User: An arginine on the target, an ECF-subfamily RNA polymerase sigma-70 factor from Chitinophagaceae, hydrogen-bonds with two different helices of this minibinder. What surrounds it?

Target: MGNGNLQIEDDERDLLEQVARGDERAFSIIMNRYANRIYSYLIYWLKQPELAEEILQDIFTSLWKYKDTITGIDNFPGYIFVITRNRAKAALKQKMLGSQPINPDHLYKLTYGQTGQQELESKELMEILQRGIDQLPARRKEVFFLSRKEDLTYEEIAQRLGISRSAVRQHIVEALVFLRHYLKKNAGIIISILAGFVL

Starting binder: PLFDDLSPEEERELVRRFRRAIRRGEPLEFVREYLREHRPEIEEMGRRAGLDPEELEIMISPLFGQLFFMLVMKFYFG

Advisor: All structures and effects on binding here are computed, so they are plausible guesses rather than measurements. That arginine, target R148, bonds to the backbone of binder F75 and Y76, while binder R19 bonds to its backbone and forms a salt bridge with target D151. Binder Y76 rests against target L129, I133 and F144, and binder F77 against target L176, L179, R180 and L183.

User: What does the first trial, binder substitution I58V, do?

Advisor: It ranks higher and becomes the current lead. In helix 3, isoleucine only grazes target T111, whereas valine sits against target G78. The binder shifts, and its R23 leaves target K149. The smaller side chain may allow a better seating.

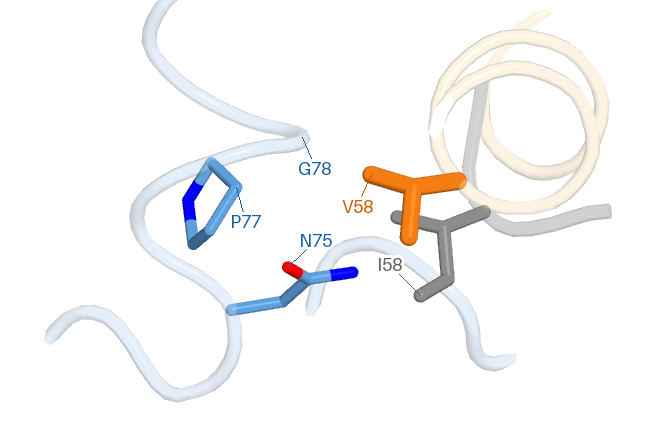
I58V near target N75, P77 and G78, with the old binder overlaid on the new pose, the old side chain gray, the new orange and target residues blue. Only one of the repeated predictions is pictured each time, with dashes for its possible hydrogen bonds; the description keeps to bonds found in a majority of the models.

User: What about D4E/L28H?

Advisor: The pair is predicted to bind worse and is dropped. Binder loop residue D4 has salt bridges to target R85 and K89, which glutamate loses as the pose moves. In helix 2, histidine keeps leucine's contact with target S122 and adds hydrogen bonds to it and the K123 backbone. The lost bridges may outweigh these, but neither substitution is isolated.

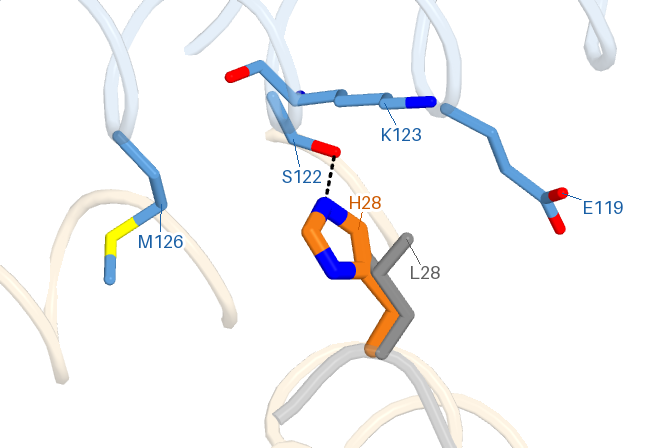
L28H beside target S122 and K123.

User: And F64H?

Advisor: The calculation disfavors it, so phenylalanine stays. Histidine at this helix 3 position still meets target Q118 and E119 and adds T115. The contacts alone don't explain the decline.

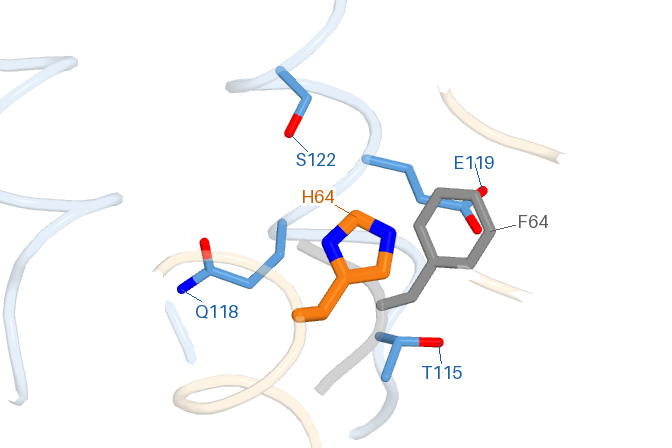
F64H with target T115, Q118 and E119.

User: How does L2I fare?

Advisor: It is predicted to be neutral and isn't kept. This loop leucine only brushes target R85, and isoleucine makes no lasting contact, so little seems at stake.

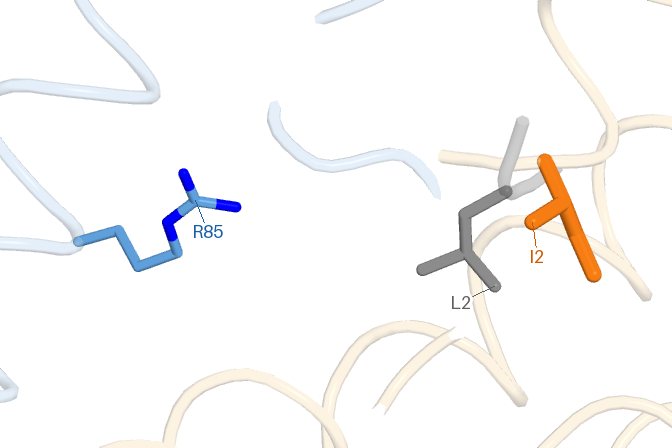
L2I near target R85.

User: What happens with P62F?

Advisor: The design is more likely to bind, by the model, and becomes the current lead. Proline in helix 3 merely skims target V82, Q118 and L194, while phenylalanine lies against target G78 and F81. Glycine leaves room that a ring can plausibly fill, and removing proline may steady the helix. The binder shifts, giving up its I22 contact with target K149 and its G65 backbone bond to target Q118.

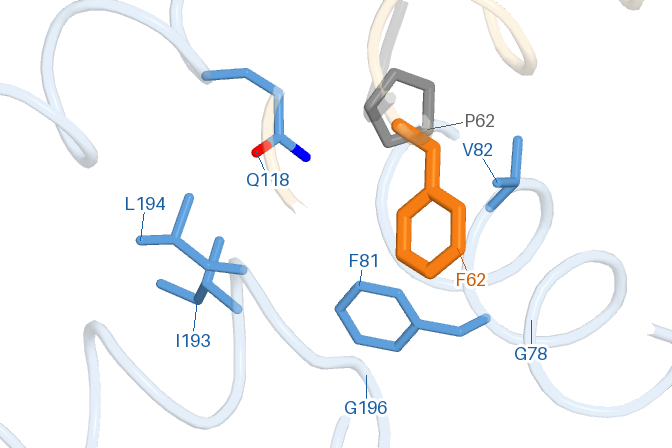
P62F by target G78 and F81, with the old binder overlaid on the new pose.

User: And F77G?

Advisor: It ranks far lower and is discarded. Phenylalanine near the binder's end nestles among target L129, L176, L179, R180 and L183. With glycine, the binder cannot be placed reliably, suggesting that the ring anchors it in this largely hydrophobic pocket.

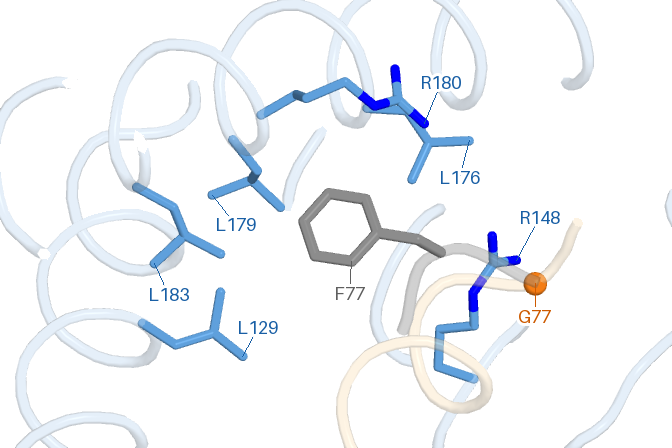
F77G overlaid on the earlier pose, with target L129, L176, L179 and L183.

User: What does P27L do?

Advisor: It is predicted to be deleterious, so proline stays. Proline in helix 2 lightly touches target M126, but leucine finds no stable partner. Binder I22 regains target K149 while binder L28 loses target S122, so proline may help position its neighbor.

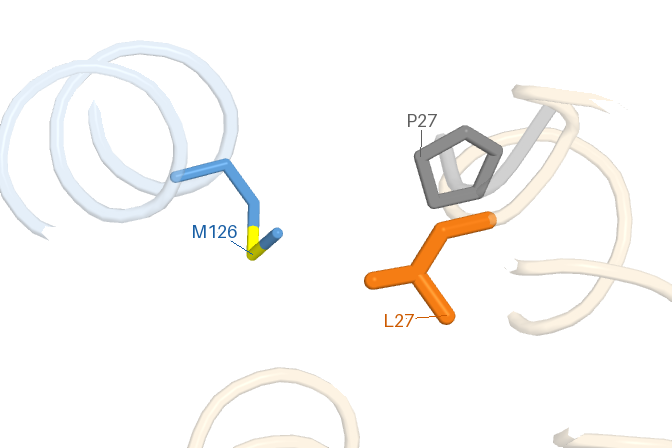
P27L near target M126.

User: How about L28R/F77H?

Advisor: This pair is strongly disfavored by the calculation and is dropped. Binder L28 normally meets target S122 and K123, and binder F77 fills the leucine-rich pocket, but the variant has no dependable placement. Polar histidine probably suits that pocket poorly, though arginine could also contribute.

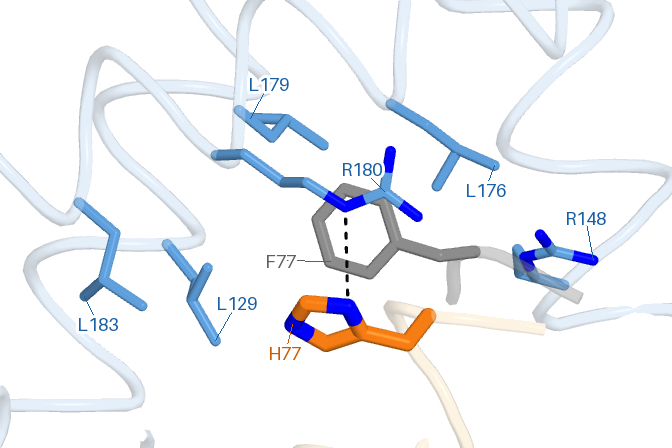
F77H among target L129, L176, L179 and L183.

User: And A49E?

Advisor: It ranks about the same, leaving the current lead in place. Alanine in helix 2 grazes target I73, and glutamate holds no contact. The pose changes: binder E55 pairs with target K89 and binder V58 meets target W45, while binder F62 leaves target G78 and F81. These changes may cancel.

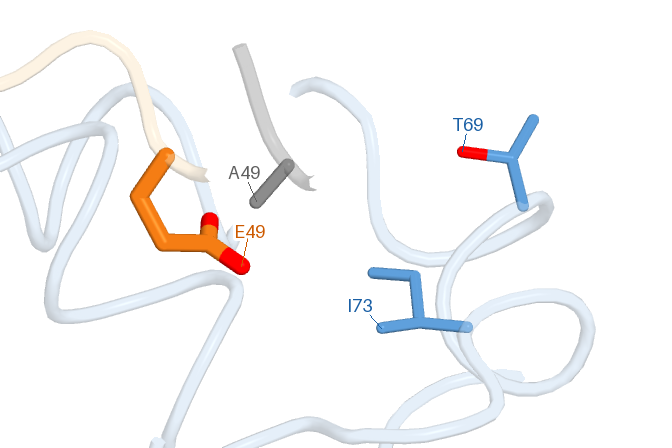
A49E near target T69 and I73.

User: What comes of G65R?

Advisor: The prediction is neutral, and glycine stays. It scarcely reaches target Q118 and L194 from helix 3, whereas arginine leans on Q118 and forms a salt bridge with target E121. Possibly offsetting this, binder L28 loses target S122, and binder Q66 loses its backbone bond with target L194.

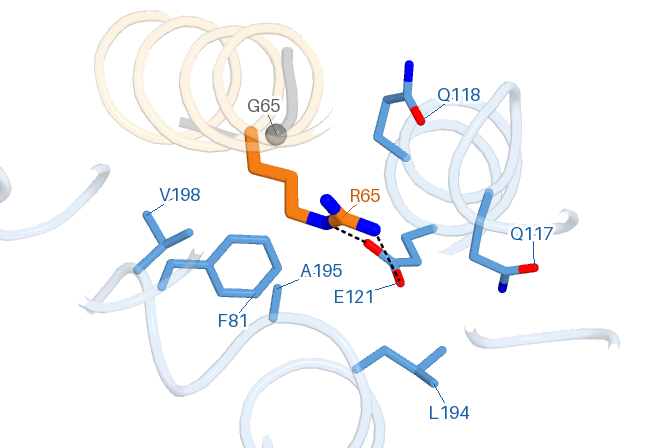
G65R with target Q118, E121 and L194.

User: And L28P?

Advisor: By the model, it is far less likely to bind, so it is rejected. Leucine's packing against target S122 and K123 dwindles to a faint touch on S122, and new contacts elsewhere don't compensate. A second consecutive proline may also distort helix 2.

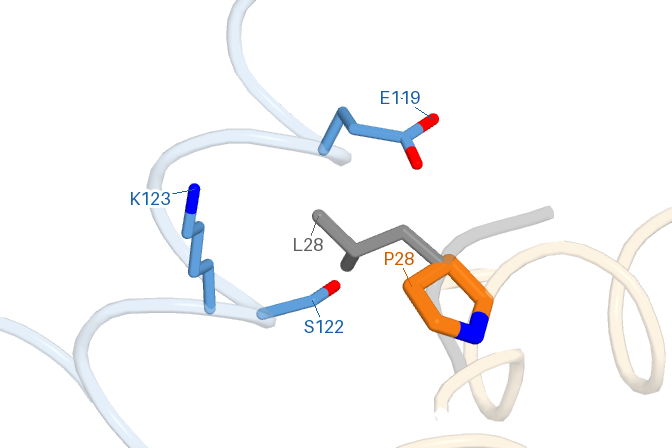
L28P beside target S122 and K123.

User: What about D4F/S61D?

Advisor: Together they are predicted to bind better, giving the new current lead. Binder D4 by now only brushes target N75, and phenylalanine settles against it. In helix 3, serine hardly reaches target Q118, while aspartate fits against G116, Q117 and Q118 and hydrogen-bonds to the backbone of both glutamines. A carboxylate suits exposed backbone NH groups, although neither substitution can take sole credit.

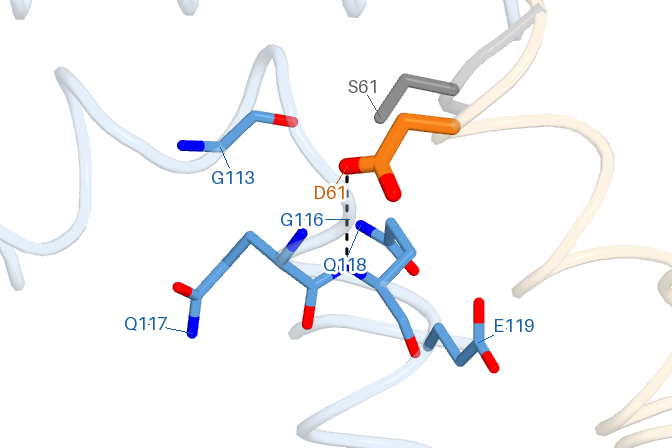
S61D with target G116, Q117 and Q118.

User: How does V58W do?

Advisor: It ranks lower, so valine remains. Valine now sits against target F81, V82 and R85. Tryptophan keeps the latter two but trades F81 for polar N86 and K89. Like I58V, this suggests that a compact side chain fits best.

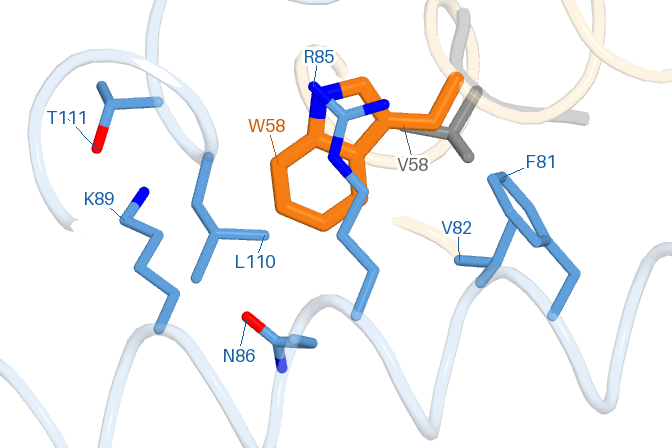
V58W among target F81, V82, R85, N86 and K89.

User: And L6N/D61R?

Advisor: The calculation disfavors the pair, and it is dropped. Binder loop position 6 has no steady contact either way. Arginine loses aspartate's backbone bonds and only skims target Y44, T111 and Q118. The binder shifts, gaining salt bridges to target R85 and K89 but losing contacts with D74 and N75. D61R seems the likelier cause, though it isn't tested alone.

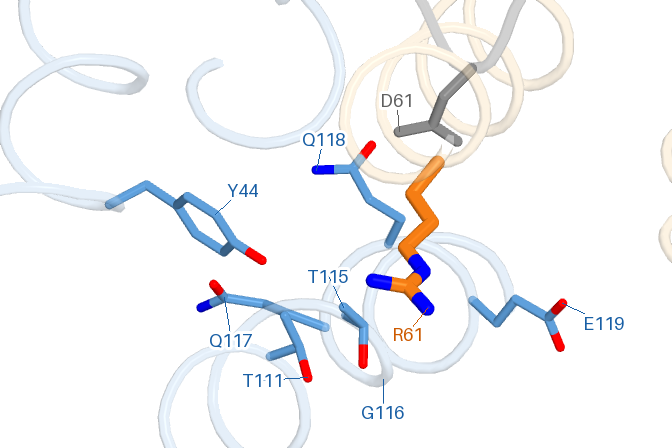
D61R near target Y44, T111, Q117 and Q118.

User: What does R23Q change?

Advisor: Predicted binding is about the same, and arginine stays. In helix 1, it rests against target K149, whereas glutamine bonds to that residue's backbone, perhaps an even exchange.

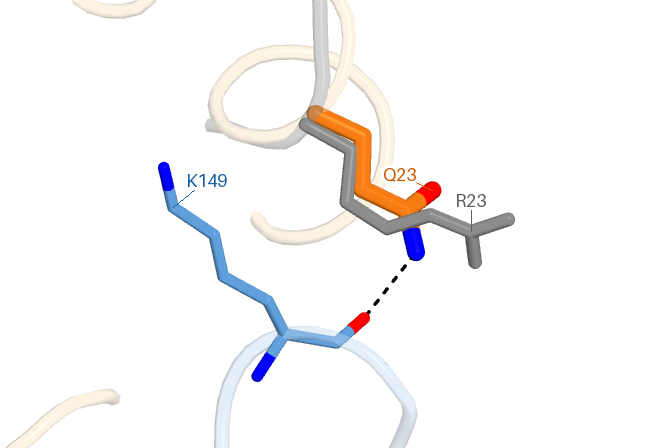
R23Q beside target K149.

User: Which design is best overall?

Advisor: The one carrying D4F/I58V/S61D/P62F, which ranks far higher than the start and has a confidently predicted interface.

Final binder: PLFFDLSPEEERELVRRFRRAIRRGEPLEFVREYLREHRPEIEEMGRRAGLDPEELEVMIDFLFGQLFFMLVMKFYFG

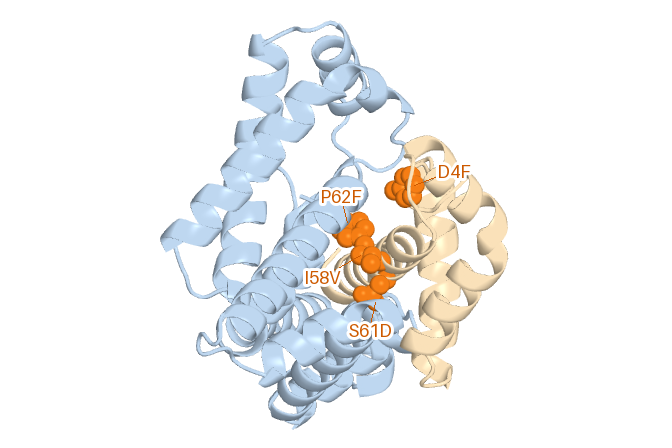
The final complex, with the target pale blue, the binder pale orange and the substituted side chains as orange spheres.

User: So what does this target want from a binder?

Advisor: The predictions favor aromatic side chains along helix 3: F77 in the target's leucine-rich pocket and F62 over target G78 and F81. Binder F68, F69 and Y76 cover more hydrophobic surface, though they are untested, as are the bonds around target R148. Phenylalanine is also preferred to histidine at binder position 64.

Elsewhere on the binder, the predictions favor compact valine at 58, proline at 27 and leucine at 28. Aspartate at 61, facing the backbone of target Q117 and Q118, is favored together with phenylalanine at 4.

They argue against removing the binder's F77 ring, putting proline at 28, adding bulk at 58 and, less certainly, reversing the charge at 61. Extra salt bridges bring no predicted gain in the trials where other contacts are lost alongside them.